# Side-chain changes in a minibinder for a nucleotidyltransferase family protein

The target is a nucleotidyltransferase family protein from the TACK group.

Target sequence: MTSRKPTRKTVSGYTRFRNAQSVVPRLRKEPDELARKMLLIGYLTERLEREKPESVYIVSGQAIETYTAGQFRTGDIDIVTPDSKAAEEILKRIGFERERMIWLNKALGLAIHIVGLFAKNPEKARIIHAGPYKVRIVGVEDLIVDRLAAAKFWKSQVDLEQATALWKGFRSQIDLQYLRKRAKEEKVEDVLP

Starting binder sequence: MLTKKQEEEVLWVINRAEFATARLYKLLRHYYENGSSPEKYKQTFENFLKYMKILYEDYEEIF

All structures and binding outcomes here are computed predictions, untested by experiment.

## The two helices and their contacts

Problem: Asp58, on the binder's second helix, forms a salt bridge with target Lys187. How does D58S fare?

Solution: The change is predicted to impair binding, so the starting design stays. The model cannot place this mutant reliably, but a short, neutral serine would give up the charge pairing, which is the likely cost.

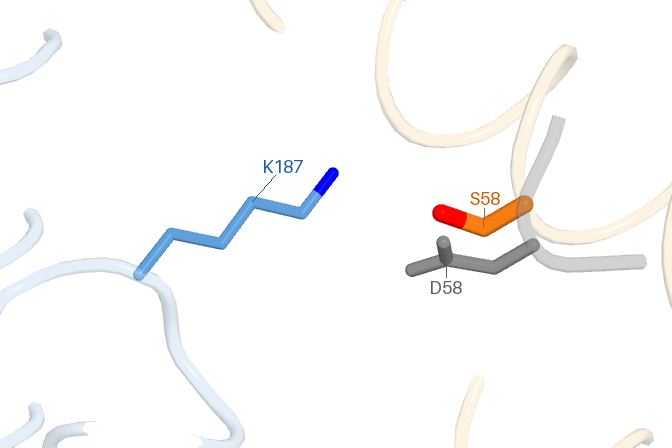
D58S beside target Lys187, with the old side chain in gray, the new one in orange and the target in blue. These views use one predicted model apiece and draw its polar contacts as dashes; some don't hold up in repeat predictions, and the text doesn't count them.

Problem: On the first helix, binder Phe19 rests against target Val59, Val80 and Val115 and shares a backbone hydrogen bond with Val115. Binder Leu27 touches target Trp154. What does F19T+L27Y do?

Solution: By the model, this mutant is less likely to bind, and its position is uncertain. Threonine brings a hydroxyl to a nonpolar patch and tyrosine needs more room than leucine, so either could be responsible.

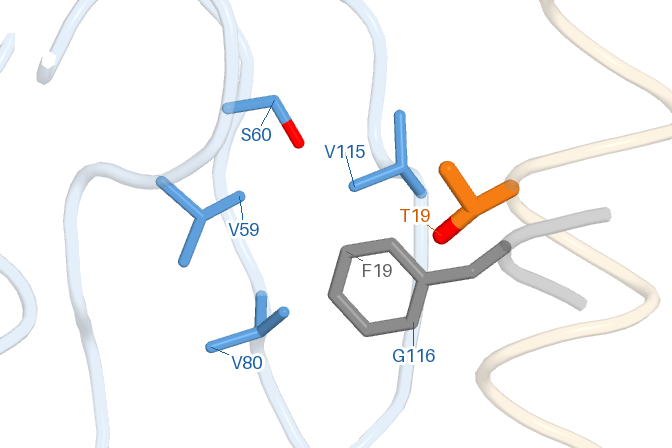
F19T laid onto the earlier design's pose, near target Val59, Val80 and Val115.

Problem: Binder Arg16, on the first helix, makes a salt bridge with target Glu186. What follows from R16K?

Solution: Predicted binding suffers, and the change is dropped. Lysine keeps the positive charge, and with no dependable structure to inspect, the loss is unexplained.

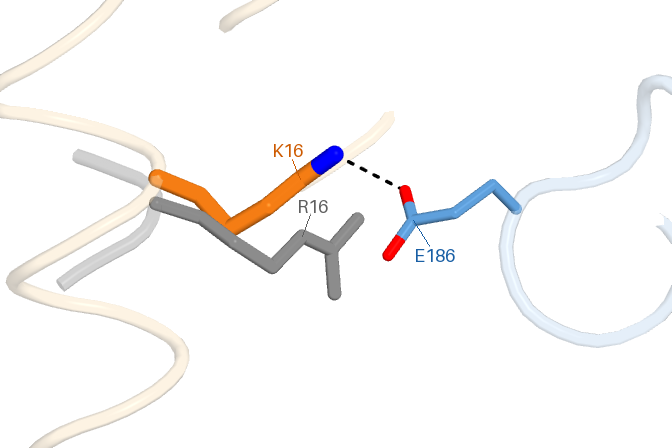
R16K with target Glu186.

Problem: Binder Leu27 lies against the ring of target Trp154. What is the effect of L27A?

Solution: The model rates the mutant less likely to bind and leaves its placement unsettled. Alanine probably covers too little of the ring. Since the mutant carrying tyrosine also lost ground, leucine's size and shape may both matter.

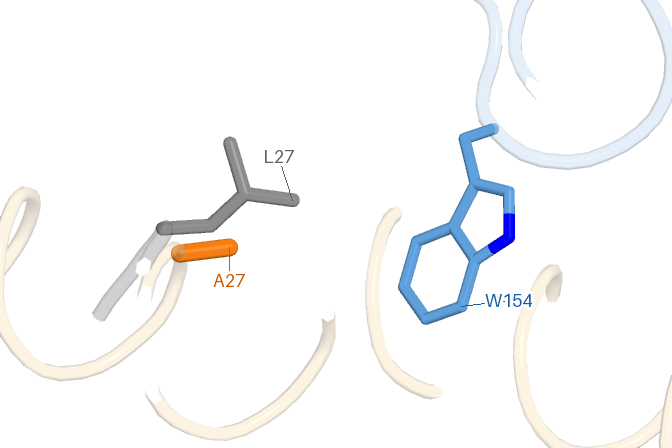
L27A with target Trp154.

Problem: Binder Phe19 sits among the target's valines, while its neighbor Ala20 only grazes target Trp154. How does F19A+A20I compare with the best design so far?

Solution: The pair is predicted to impair binding and yields no trustworthy arrangement. Alanine may leave the valines uncovered, or isoleucine may crowd the tryptophan; the effects cannot be separated.

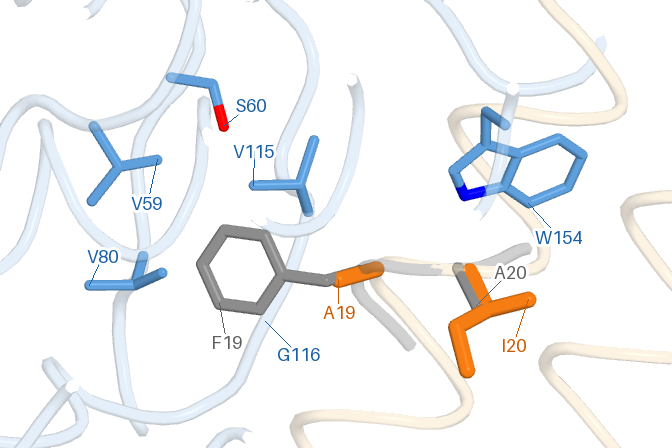
F19A+A20I with target Val59, Val80, Val115 and Trp154.

Problem: Binder Ala22, on the first helix, contacts target Val115. What happens with A22L?

Solution: Binding becomes less likely, by the model. The mutant's contacts are uncertain, but if alanine already fills the space beside the valine, leucine could push the helix away.

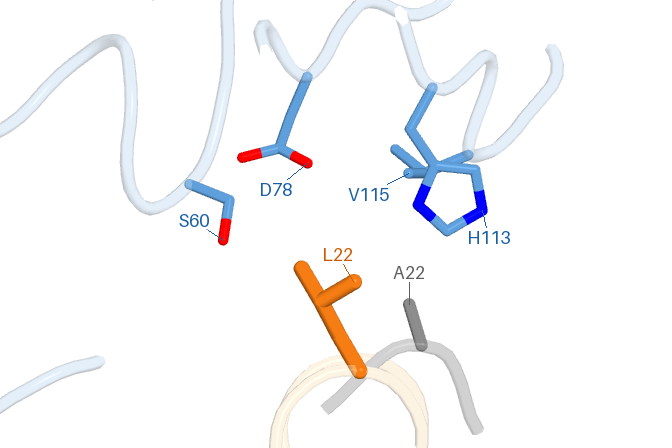
A22L among target Asp78, His113 and Val115.

Problem: Binder Phe19 meets the valine patch, and Ile54 on the second helix touches target Phe153 and Lys187. What does F19V+I54L do?

Solution: Predicted binding is about the same, so the starting design is retained. The mutant has no reliable placement. Both changes preserve nonpolar character, which may be enough, or their effects may cancel. Either way, losing the ring at position 19 does not always bring a net penalty.

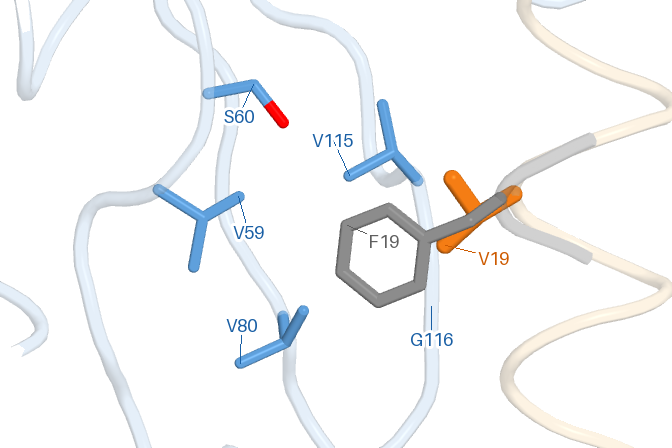
F19V with target Val59, Val80 and Val115.

Problem: Binder Arg23, on the first helix, touches target Trp154 and forms a salt bridge with Asp159, while lying near the target's positive Arg147. Binder Phe48, on the second helix, also touches Trp154. How does R23Q+F48M fare?

Solution: Together the changes are predicted to impair binding, and the model finds no convincing fit. Glutamine removes both attraction and repulsion but remains polar, while methionine gives up an aromatic contact. Neither can be blamed individually.

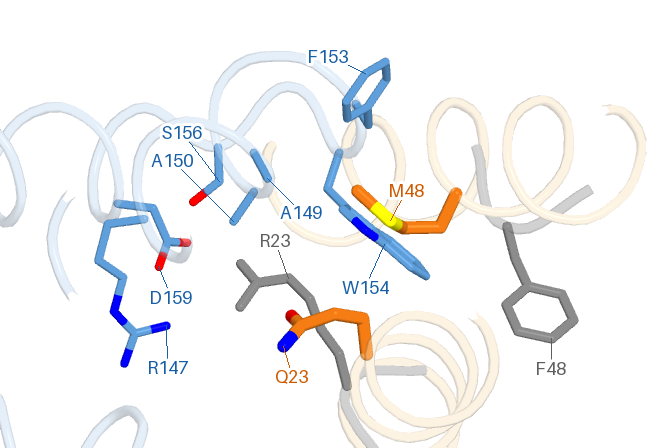
R23Q+F48M laid onto the earlier design's pose, with target Arg147, Trp154 and Asp159.

## The first helix along the target's loops

Problem: Binder Ile14 makes only glancing contact with target Leu117. What comes of I14Y?

Solution: The mutant is less likely to bind, by the model, and cannot be positioned with confidence. So marginal an original contact offers little explanation.

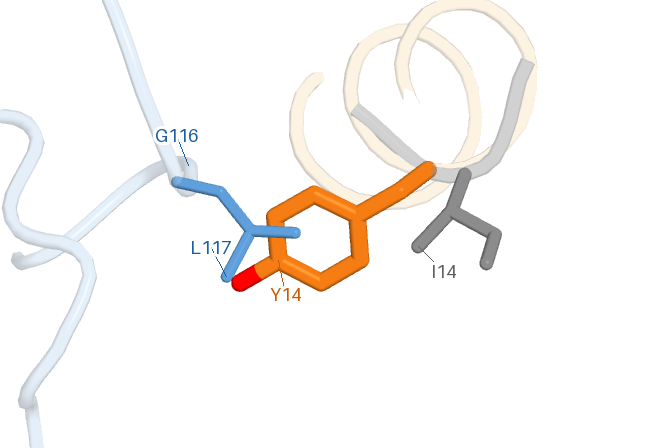
I14Y laid onto the earlier design's pose, beside target Gly116 and Leu117.

Problem: Binder Tyr25 leans on target Met101 and Ile102. What does Y25M do?

Solution: It is predicted to impair binding. The new contacts are unresolved, but a flexible methionine plausibly covers these nonpolar residues less well than a broad, rigid ring.

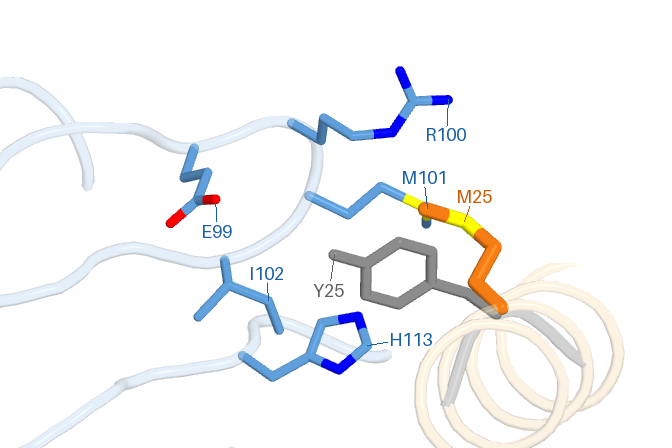
Y25M laid onto the earlier design's pose, with target Arg100, Met101 and Ile102.

Problem: Binder Glu18 runs along target Gly116 and Leu117. How does E18D fare?

Solution: The model makes binding less likely and gives no firm placement, so the starting design remains the best so far. Aspartate keeps the charge but has one less methylene, probably leaving less nonpolar surface for the target's leucine.

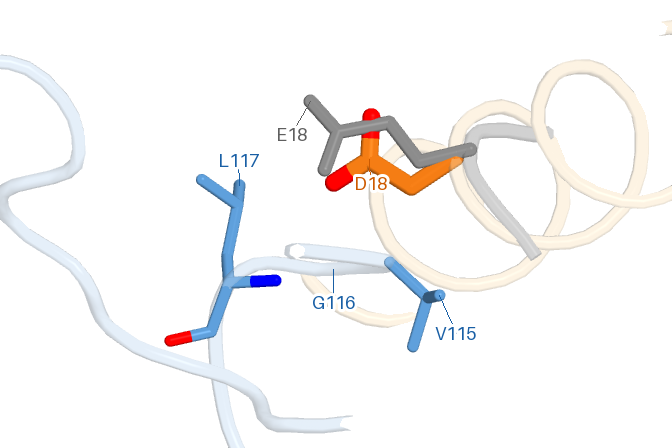
E18D laid onto the earlier design's pose, along target Val115, Gly116 and Leu117.

## Around target Trp154 and Leu117

Problem: Binder Arg16 pairs with target Glu186. On the second helix, binder Asn47 touches target Phe153 and Trp154 and hydrogen-bonds to the Trp154 backbone. What is the effect of R16K+N47A?

Solution: The pair is predicted to improve binding greatly, and this mutant becomes the best design so far. Lys16 keeps the salt bridge. Ala47 still touches Trp154, though the hydrogen bond and Phe153 contact are gone. Because R16K alone was unfavorable, the gain probably comes from N47A or from the combination. A small, helix-favoring alanine may let the binder settle against the target's tryptophan more comfortably.

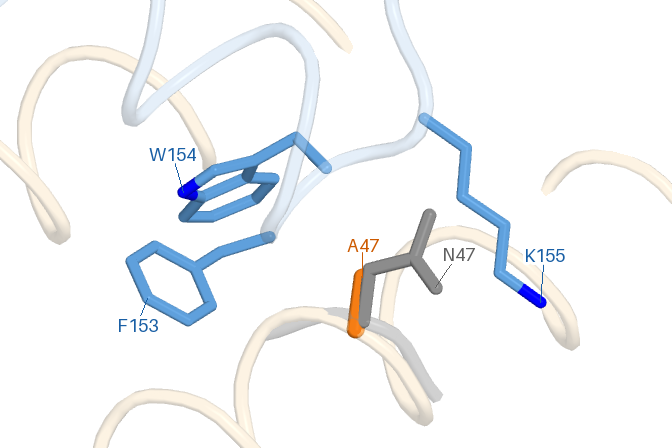
N47A with target Phe153, Trp154 and Lys155.

Problem: In this design, binder Leu24 on the first helix just brushes target Trp154, and Ala47 rests against it. What does L24V+A47R do?

Solution: The mutant is far less likely to bind, by the model, and is discarded. No dependable structure emerges. A long, charged arginine may not fit where alanine did, although valine's shorter reach and lower preference for helices could also contribute.

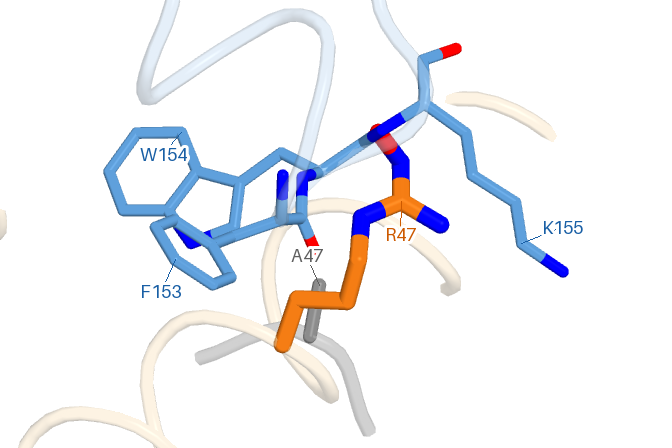
A47R with target Phe153, Trp154 and Lys155.

Problem: At the start, binder Arg23 touches target Trp154, pairs with Asp159 and sits close to the like charge of Arg147. How does R23M fare in the best design so far?

Solution: It is predicted to improve binding and is carried forward. Met23 keeps the Trp154 contact, and binder Leu24 now meets that ring too, while binder Phe19 loses a contact with target Gly116. Shedding the repulsion and offering the tryptophan a nonpolar partner apparently outweighs losing the salt bridge. The earlier glutamine was neutral too, but it was polar and came with a second change.

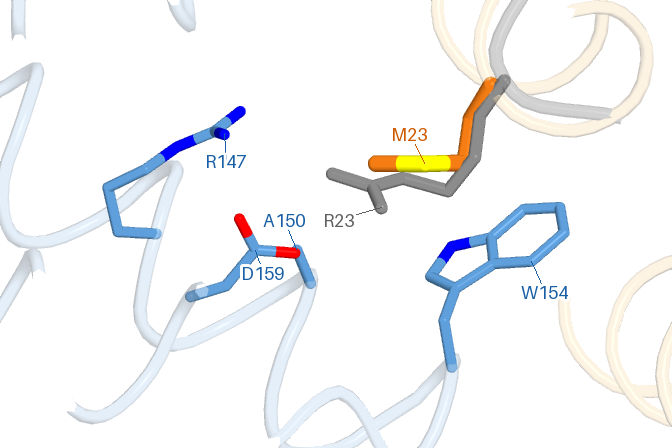
R23M among target Arg147, Ala150, Trp154 and Asp159.

Problem: Binder Phe48 sits against target Trp154. What happens when F48Y is made in the design containing Met23?

Solution: Predicted binding declines, so phenylalanine stays. Tyr48 still touches Trp154, and the contacts do not explain the decline. The added hydroxyl has no evident partner on the target.

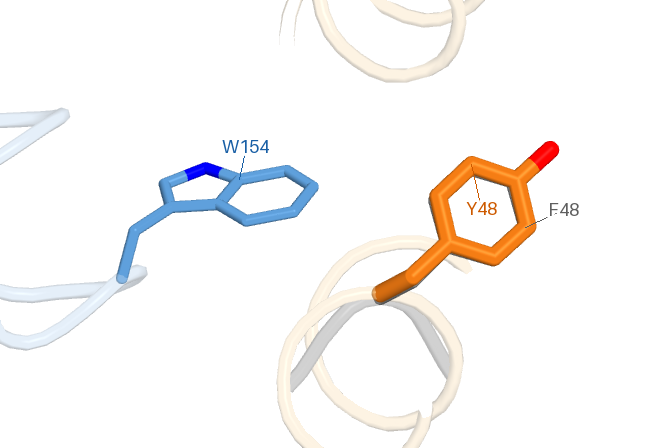
F48Y with target Trp154.

Problem: Binder Glu18 now touches target Leu117, and binder Ala47 touches target Trp154. How does E18V+A47V fare?

Solution: The changes are predicted to impair binding severely, and the model cannot settle on a bound arrangement. Both valines branch close to the backbone, which suits helices poorly. This is also another large loss involving a bigger residue at position 47, suggesting tight space there, though neither mutant isolates that position.

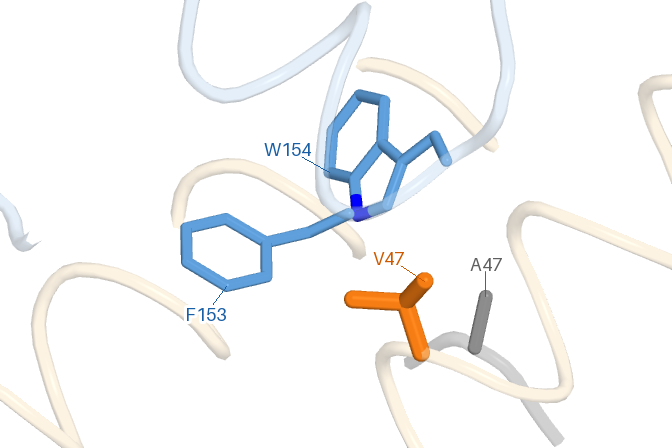
A47V with target Phe153 and Trp154.

Problem: Binder Glu18 holds its charged side chain next to target Leu117. What does E18L do?

Solution: By the model, this mutant is more likely to bind, and it becomes the best design so far. Leu18 contacts both Gly116 and Leu117 on the target, and binder Phe19 regains its Gly116 contact. Leucine probably suits this loop because it is nonpolar, reaches farther than aspartate or valine, and sits well in a helix.

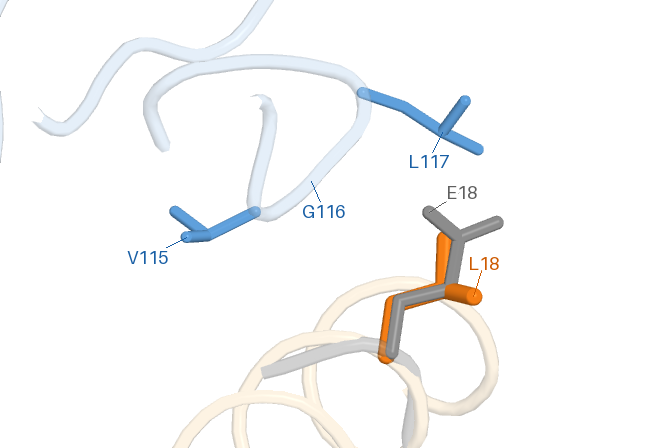
E18L along target Val115, Gly116 and Leu117.

Problem: With Leu18 in place, binder Phe48 still lies against target Trp154. What is the effect of F48Y in this setting?

Solution: Predicted binding is essentially unchanged, and the change is not kept. Tyr48 preserves the Trp154 contact. The hydroxyl seems to offer no benefit in either setting, though the contacts do not show why it carried a cost only in the earlier one.

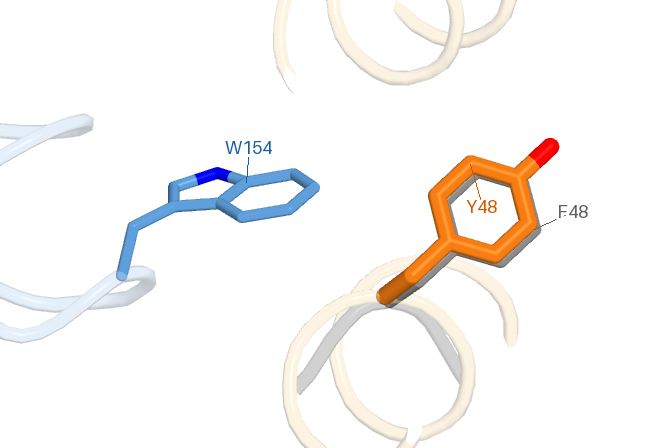
F48Y in the Leu18 design, with target Trp154.

## The whole interface

The best design overall carries R16K+E18L+R23M+N47A. It is far more likely to bind than the starting design, by the model, and its interface is predicted with confidence.

Final binder sequence: MLTKKQEEEVLWVINKALFATAMLYKLLRHYYENGSSPEKYKQTFEAFLKYMKILYEDYEEIF

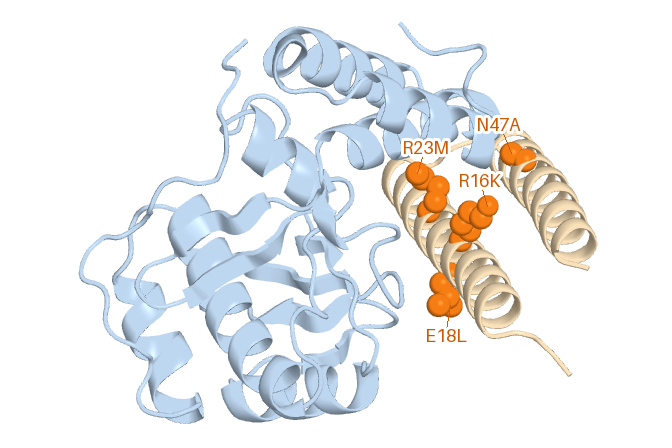
The final complex, with the target in pale blue, the binder in pale orange and the side chains that differ from the start as orange spheres.

The predictions favor a nonpolar cradle for target Trp154, built from binder Met23, Leu24, Leu27 and Phe48 together with Thr44. Methionine is preferred to arginine at position 23, near target Arg147, and tyrosine brings no advantage at 48. Position 47 appears to suit a small residue such as alanine, although it was only changed alongside other positions and is no longer a clear contact in the final complex. Next door, binder Tyr51 and Ile54 cover target Phe153.

Along the target loop from Val115 to Phe118, the model favors leucine at binder position 18, a small residue at 22 and probably a nonpolar one at 19. Binder Leu11, Trp12 and Asn15 also meet this loop, with Asn15 hydrogen-bonding to its backbone, but these were never varied. The ring of binder Tyr25 is preferred to methionine against target Met101 and Ile102.

Salt bridges complete the modelled interface: binder Lys16 with target Glu186, Asp58 with Lys187, and the untested Lys26 and Arg29 with Asp78 and Asp76, respectively. The predictions argue against removing the charge at binder position 58, trimming Leu27 to alanine, putting aspartate at 18, or adding bulk at 14, 22 and probably 47.